# Substitutions in a minibinder against ribosomal RNA small subunit methyltransferase I

The target is ribosomal RNA small subunit methyltransferase I from an Acidobacteriota bacterium.

Target sequence: MAGTLYVVATPIGNLEDLTFRAARLLQEVELIAAEDTRRTATLLQHYSISTPTTSFHAHNEGRKQSTLLDKLSAGQSIALVSDAGTPTVSDPGTRLVAAALDRGLRVEAVPGASAVLAALSASGVASEQFLFVGFPPSRSKARAKWLEKLADEPRPLVIFEAPHRIGKLLGHMHELLGDRQVALGRELTKKHEQLVKGPISVVAKNLSAEKGEMTLVVEPADQSEHETDRPSNILIYKEFCRLTDIEGLSRRDAISALARRHEISSKTVYKAIEDAK

Starting binder sequence: RKYVTFRIELEEDLVTIRVEEANFDFSEFFQDIERYVERLLENPPLTEEFLEEVLKDLKDFLSEFAKEQGDDDFSVSVHRDGNSILVEIDEDDD

Predicted starting complex, target first:
């Protein structure tokens, strides 16, 4: 009978953020595969968990994968953890999970902390949709191209960055994207947790020396800085004529339909029709 | 008194660490220890003579690192138990 690969979320800064189920499973599995065995050892010691650990990261993933899969096939259960939060979000291990599924092995997610969701939920940014883009390229030319691709993104962006690099990133974003509203999460879940929200220019000036990874939430471009997608008076008039002349709607119904379609008032539609004549 | 006991398990290309007993956080060595042992396993074949030299070097490495961590002297014991290495690090009584 084969073992189960558990994908286990771990705390992102506060050791209290380990779920009860995660703590039980970390104790029960035969092996813990961890990106940073030092940080994982600190967590395990805090919870008095003696389960053996082995490193599993981008540089050894290819070598260790078959051994881990063979252990699973032989009936050993394995927990996959990352340095912080939910494994596979900007972490190694995606190929291991895919390979386990391809072998028909059982994979179970054990939910928990996520720096992405912690930053979004505390930021006040409307985030029914968002785009997580990971760490920016380190080289300036590559980062500029990366930022240019993101300039017109209509969803909020979530970006991870190191404390010694955040100043350059904010400056580069200011140059290429403008003075956008951002929320910068520092020390999330820790005693001195701080989330600073404001235009890039203000946030960049108020940076202090910090430790640990940072999570940046970037609002999309201000809609008022782009021309609204409001149709011209001529377009409204043409649509009105089509609705009344071809589709047979009354003037009243055509005006109401145009108001709903373009998300403007009926008064505005009426004025547009009169002005286009 | 500060002490830690941990066991390094060796397989063909898999190194695992199990902390057996501790009242002292020695965890910041773990990634360095695992990387050191993994490099050794990448250099086949390991003869018994070469492995004994490696265990001596590991003891020296851990002893130096333990001295760098505090003002107190630490005793380091490293011995092989089959496919395992048992490491004991204890603060001296002084």
């Amino acid at each position: 009978m084969a073992g189960t690969l558990y994908v286990v979320a771990t705390p992102i800064g506060n050791l209290e953020d380990l779920t009860f189920r995660a703590a039980r499973l970390l104790q029960e599995v035969e092996l813990i595969a961890a990106e940073d065995t030092r940080r994982t050892a600190t967590l395990l010691q805090h919870y008095s968990i003696s389960t053996p650990t082995t490193s599993f990261h981008a540089h050894n993933e290819g070598r260790k994968q078959s051994t881990l899969l063979d252990k699973l096939s032989a009936g050993q259960s394995i927990a996959l953890v990352s340095d912080a939060g939910t494994p596979t979000v900007s972490d190694p291990g995606t190929r291991l999970v895919a390979a386990a599924l391809d072998r028909g092995l059982r994979v179970e997610a054990v939910p928990g902390a996520s720096a992405v969701l912690a930053a979004l939920s505390a930021s006040g940014v409307a985030s029914e949709q968002f785009l997580f883009v990971g760490f920016p390229p380190s080289r300036s030319k590559a980062r500029a191209k990366w930022l240019e691709k993101l300039a017109d993104e209509p969803r909020p962006l979530v970006i991870f960055e190191a404390p010694h690099r955040i100043g350059k990133l904010l400056g580069h974003m200011h140059e290429l994207l403008g003075d956008r509203q951002v929320a910068l999460g520092r020390e999330l879940t820790k005693k001195h947790e701080q989330l600073v929200k404001g235009p890039i220019s203000v946030v960049a000036k108020n940076l202090s020396a910090e430790k640990g990874e940072m999570t940046l939430v970037v609002e999309p471009a201000d809609q008022s800085e782009h021309e609204t997608d409001r149709p011209s008076n001529i377009l409204i008039y043409k649509e009105f004529c089509r609705l009344t002349d071809i589709e047979g709607l009354s003037r009243r119904d055509a005006i109401s339909a145009l108001a709903r379609r373009h998300e403007i008032s009926s008064k505005t539609v009426y004025k547009a029709i009169e002005d286009a004549k | 008194r500060k002490y830690v006991t941990f066991r390094i398990e060796l397989e063909e290309d898999l190194v695992t660490i199990r902390v057996e007993e501790a009242n002292f956080d020695f965890s910041e060595f773990f990634q360095d220890i695992e990387r050191y042992v993994e490099r050794l396993l990448e250099n086949p074949p390991l003869t018994e003579e070469f492995l004994e030299e490696v265990l001596k070097d590991l003891k020296d490495f851990l002893s130096e690192f333990a001295k760098e961590q505090g003002d107190d002297d630490f005793s380091v014991s490293v011995h092989r138990d089959g496919n395992s290495i048992l490491v004991e690090i204890d603060e001296d009584d002084d």

All structures and effects on binding described here are computational predictions, not measurements.

## Round 1: L14D

The substitution L14D, in the binder's second strand, is predicted to weaken binding relative to the starting design. It exchanges a hydrophobic side chain for a charged one that is generally less suited to strands. Neither design can be placed reliably on the target, so contacts cannot explain the difference. The starting design remains the baseline.

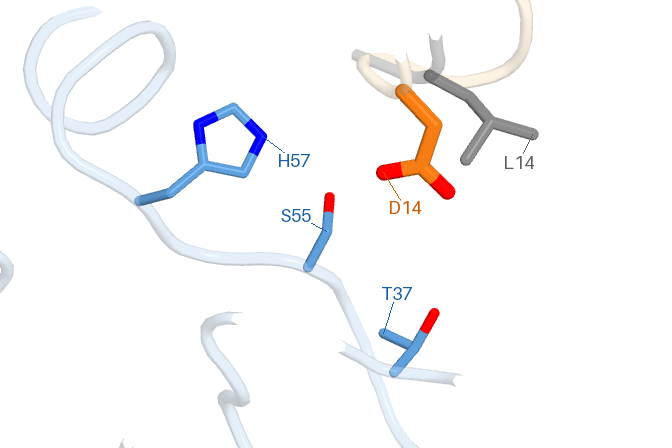
Binder substitution L14D near target T37, S55 and H57, with the old binder superimposed on the new pose; the old side chain is gray, the new one orange and target residues blue. Only one of the repeated predictions is pictured each time, with dashes for its possible hydrogen bonds; the text follows the consensus of the predictions, so the two can differ.

## Round 2: L14D and I17V

When L14D is paired with I17V, which shortens a branched side chain in the same strand, the predicted effect is negative. The binder's position is still uncertain, so there are no dependable contacts to interpret. Neither substitution is kept.

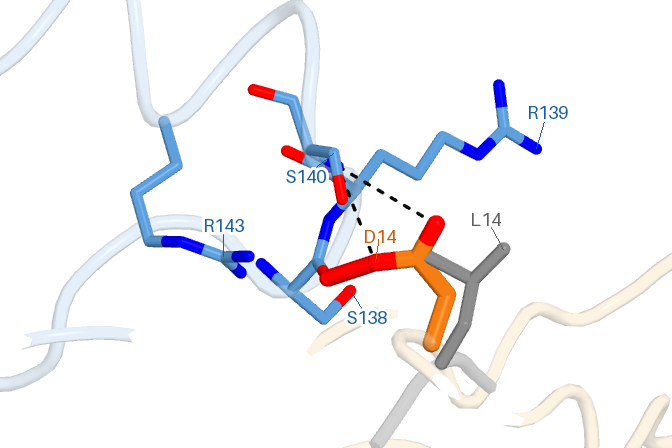
Binder substitution L14D near target S138, R139, S140 and R143, with the old binder superimposed on the new pose.

## Round 3: S27A

S27A, in the binder's first helix, leaves predicted binding essentially unchanged. The variant does take up a defined position, with A27 resting against R38 and T42 of a target helix. Alanine suits both helices and close packing, but it brings no clear gain alone, and the baseline stays as it is.

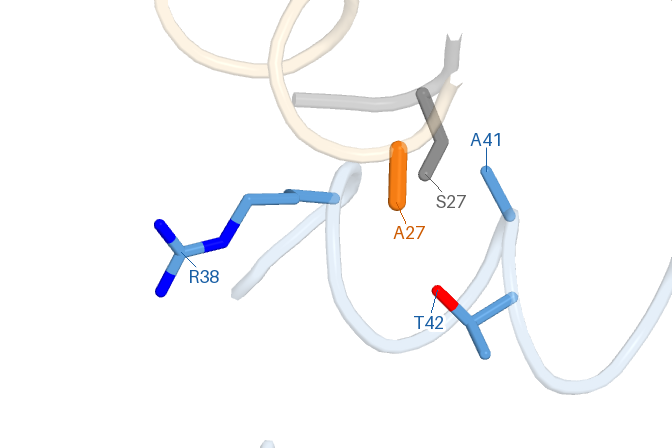
Binder substitution S27A beside target R38, A41 and T42.

## Round 4: I17V, R18Q, S27A and Q31A

With I17V and R18Q in the second strand and S27A and Q31A in the first helix, the binder is predicted to bind more tightly. Unlike the starting design, it has a well-defined interface. Binder V17 hydrogen-bonds backbone to backbone with target T53, as neighbouring strands do in a sheet. Binder Q18 hydrogen-bonds to the backbone of target S50 and lies against P52. In the helix, A27 meets target A41 and T42, while A31 meets target R38.

The small alanines may let the helices approach closely while the strands pair, although no single substitution can be given the credit. All four enter the baseline.

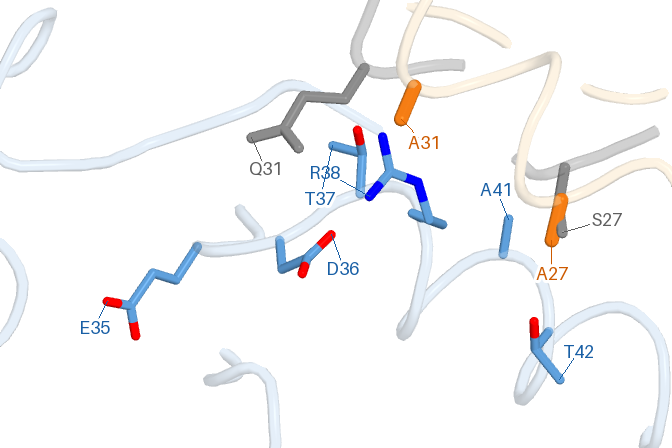
Binder substitutions S27A and Q31A opposite target T37, R38, A41 and T42.

## Round 5: E38L

E38L, in the first helix, is predicted to weaken binding greatly. In the baseline, binder E38 hydrogen-bonds to target S55 and forms salt bridges with target R63 and K64. Leucine can do neither, and the variant has no reliable placement. This polar, positively charged patch appears to need a complementary side chain, and E38 is retained.

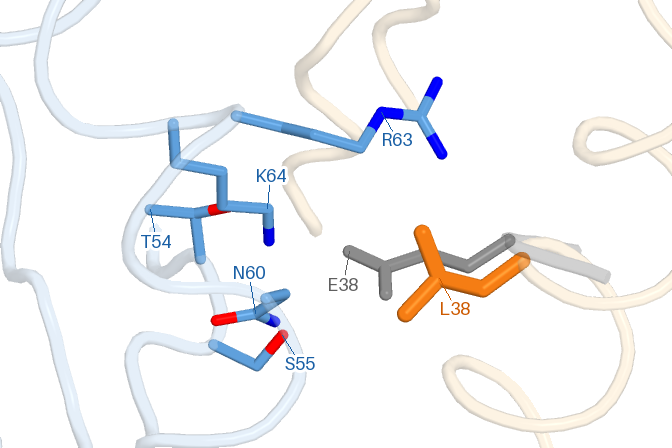
Binder substitution E38L near target S55, N60, R63 and K64.

## Round 6: V15T, Q18K, A27Q and E28D

The predicted effect of V15T, Q18K, A27Q and E28D together is strongly negative. All four alter binder residues that touch the target. In the strand, V15 makes a backbone hydrogen bond to target T54, and Q18 engages target S50 and P52. In the helix, A27 sits against target A41 and T42, and E28 forms a salt bridge with target R38.

The variant loses this defined arrangement. Glutamine may be too large for position 27, and aspartate may reach target R38 less easily, but the effects cannot be separated. The baseline is unchanged.

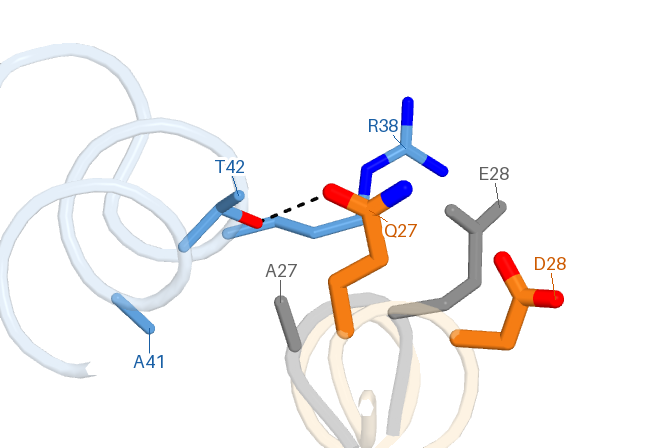
Binder substitutions A27Q and E28D beside target R38, A41 and T42.

## Round 7: V17H and E38A

A binder carrying V17H and E38A is predicted to bind far more weakly. Its position on the target becomes uncertain. Alanine removes the carboxylate that engages target S55, R63 and K64, a loss consistent with round 5. Histidine may also disturb the strand pairing between binder position 17 and target T53, so either substitution could contribute. Both are discarded.

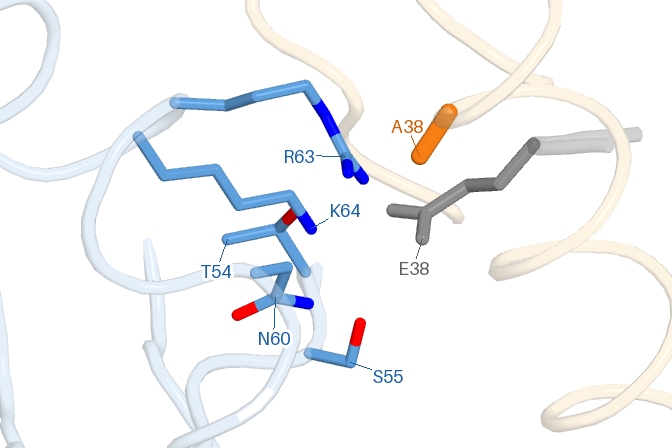
Binder substitution E38A near target S55, N60, R63 and K64, with the variant superimposed on the baseline pose.

## Round 8: L14W, E28K, E34I and E42K

Combining L14W, E28K, E34I and E42K is predicted to weaken binding sharply. In the baseline, binder L14 nestles among target T54, K64, T67, L68 and K71. Binder E28 pairs with target R38, binder E34 hydrogen-bonds to target T37 and S55, and binder E42 has no persistent partner.

No dependable interface emerges for the variant. Tryptophan may overfill the space around position 14, and K28 would bring a positive charge near target R38, though neither explanation is tested alone. None of the four is carried forward.

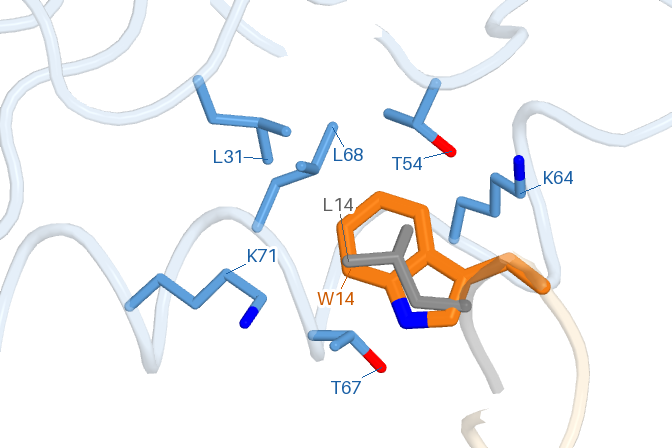
Binder substitution L14W among target L31, T54, K64, T67, L68 and K71.

## Round 9: V19D and E34W

V19D with E34W has a strongly negative predicted effect. Binder V19 only grazes target S50 in the baseline, whereas binder E34 fits against target T37 and S55. The variant cannot be positioned with confidence. Tryptophan may be too bulky at position 34, or aspartate may unsettle the binder's second strand. The baseline stands.

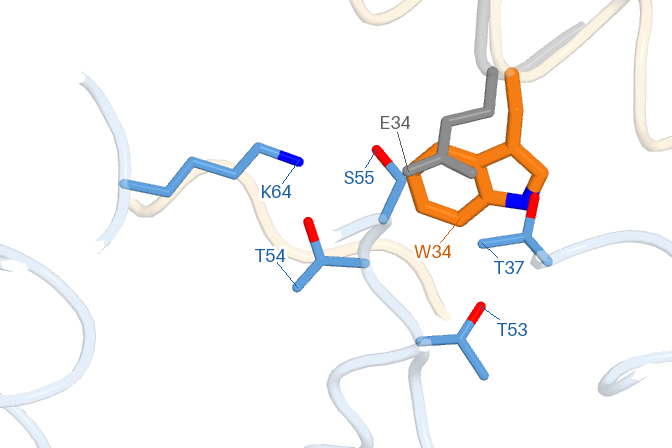
Binder substitution E34W near target T37, T53, T54 and S55, with the variant superimposed on the baseline pose.

## Round 10: E34L

E34L, in the first helix, is predicted to strengthen binding. The glutamate's hydrogen bonds to target T37 and S55 give way to leucine packing against target T37 and T54. Nearby, binder F30 gains contact with target T53, and binder E38 gains a hydrogen bond to the backbone of target S55 while losing its salt bridge with R63.

Threonines offer methyl groups as well as hydroxyls, and leucine may cover them without the cost of burying a charge. The earlier isoleucine and tryptophan at this position came with other substitutions, so those rounds do not show whether leucine's shape is essential. L34 joins the baseline.

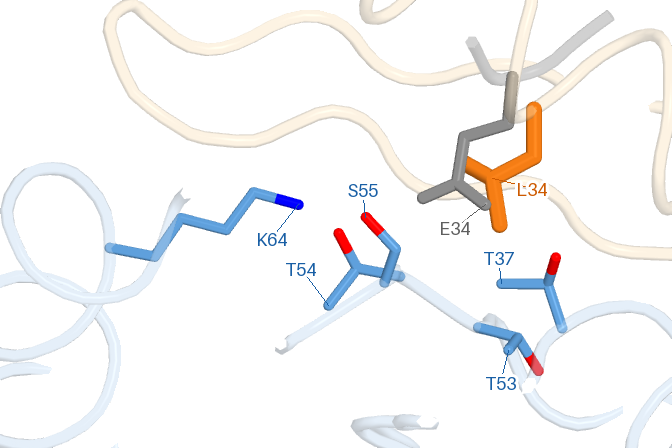
Binder substitution E34L beside target T37, T53, T54 and S55.

## Round 11: E38D

With E38D, the design is predicted to bind more tightly. Before the change, binder E38 hydrogen-bonds to the side chain and backbone of target S55 and pairs with target K64. D38 gives up the backbone bond but keeps the others, adding a hydrogen bond to target N60 and a salt bridge with R63. Binder F30 also comes to rest against target L44.

Unlike leucine or alanine, aspartate preserves the negative charge, and its shorter reach seems to fit this patch better, at least with L34 present. D38 is carried forward.

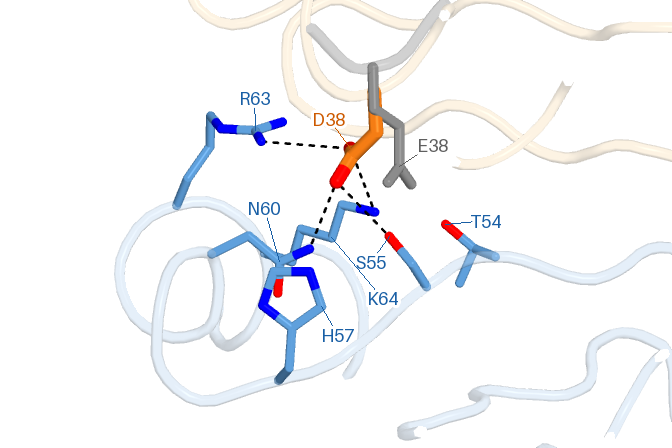
Binder substitution E38D among target S55, H57, N60, R63 and K64.

## Round 12: F24V and F26I

F24V and F26I, in the loop before the first helix, are together predicted to weaken binding. Binder F24 only brushes target Q45, whereas V24 makes a backbone hydrogen bond to it. I26 keeps both the backbone hydrogen bond and the packing that F26 has with that residue.

Elsewhere, binder D25 loses its packing against target Q45, and binder A27 loses its contact with target A41 and its backbone hydrogen bond to Q45. Binder D13 gains a backbone hydrogen bond to target R63, and binder E28 gains packing against target R38. The β-branched residues may shift the loop unfavorably, but these mixed changes give no clear explanation. Neither substitution is kept.

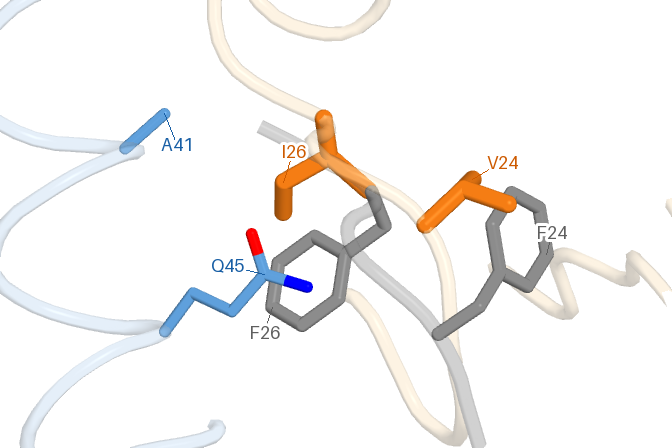
Binder substitutions F24V and F26I near target A41 and Q45.

## Round 13: F26A and E52D

For F26A in the same loop and E52D in the second helix, the predicted effect is positive. Binder A26 keeps the backbone hydrogen bond to target Q45 without the ring's packing, which suggests that the ring is dispensable. Binder position 52 has no lasting target contact before or after.

Binder L41 now lies against target R63, while binder D25 loses its packing with target Q45, binder A27 its backbone hydrogen bond to Q45, and binder F30 its contact with target T53. These shifts do not readily account for the gain, which cannot be assigned to either substitution alone. Both enter the baseline.

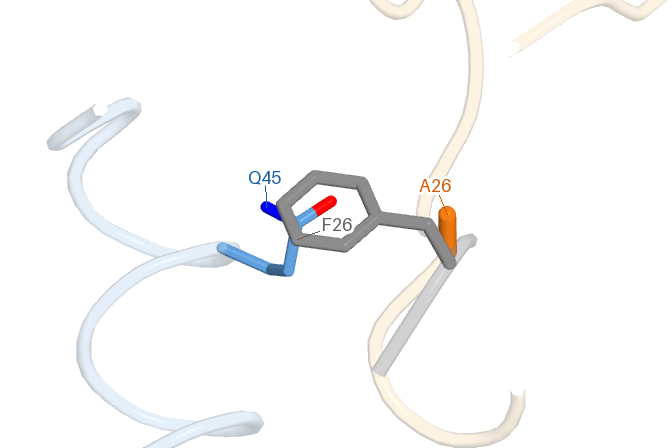
Binder substitution F26A beside target Q45.

## Round 14: E12P, E48D and V54A

E12P, in the loop before the second strand, together with E48D and V54A in the second helix, is predicted to strengthen binding. None of these binder positions touches the target consistently in either design, so direct contacts offer no explanation. Proline might stiffen the turn leading into the interface strand, but its effect is not isolated. All three are kept.

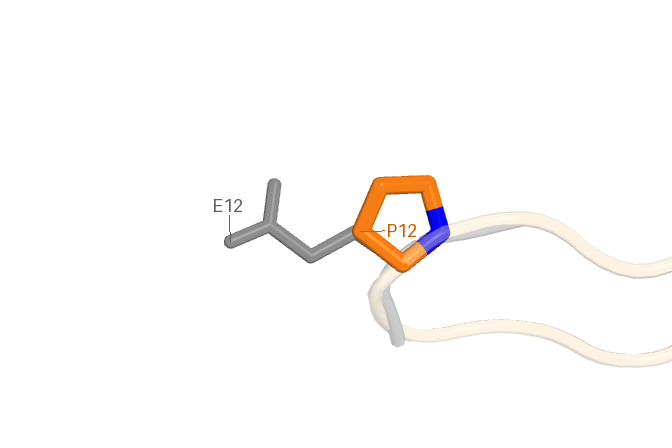
Binder substitution E12P, with no target residue close enough to be drawn.

## The final design

The design from round 14 is the best overall and is predicted to bind far more tightly than the start. It carries E12P, I17V, R18Q, F26A, S27A, Q31A, E34L, E38D, E48D, E52D and V54A.

Final binder sequence: RKYVTFRIELEPDLVTVQVEEANFDAAEFFADILRYVDRLLENPPLTDEFLDEALKDLKDFLSEFAKEQGDDDFSVSVHRDGNSILVEIDEDDD

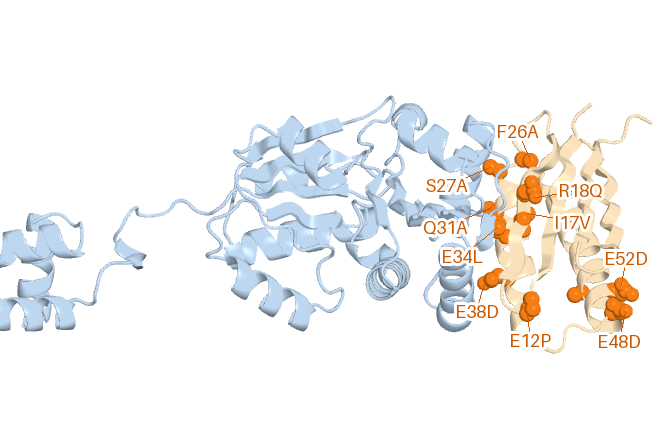
The whole final complex, with the target pale blue, the binder pale orange and side chains that differ from the start shown as orange spheres.

## What this target wants from a binder

The predictions favor a binder that presents a strand and a helix side by side. The strand attaches through its backbone, with V15 bonding to target T54 and V17 to target T53. Its side chains extend the interface: T16 meets target L31, and the neutral, polar Q18 meets target S50 and P52. A medium-sized hydrophobic residue appears to suit position 14, where leucine lies against target T54, K64, T67 and K71. Nearby, binder E11 forms a salt bridge with target K71.

On the helix, the best-supported preferences come from single substitutions. Binder position 34 favors leucine over glutamate against target T37, T53 and T54. Position 38 favors an acid, preferably aspartate, which in the final model hydrogen-bonds to target S55 and N60 and pairs with K64. Small residues at binder positions 27 and 31 appear to suit the target helix from R38 to Q45, although their gain comes only within a group of substitutions. Hydrophobic F30 covers target A41 and L44, L41 rests on target R63, and the backbone of loop residue A26 holds target Q45.

The predictions argue most clearly against replacing the acid at binder position 38 with a nonpolar residue, and they also disfavor aspartate at 14. More tentatively, because the evidence comes from combined substitutions, they discourage tryptophan at 14 or 34, histidine at 17, aspartate at 19, a long side chain at 27, a positive charge at 28, and β-branched residues at 24 and 26.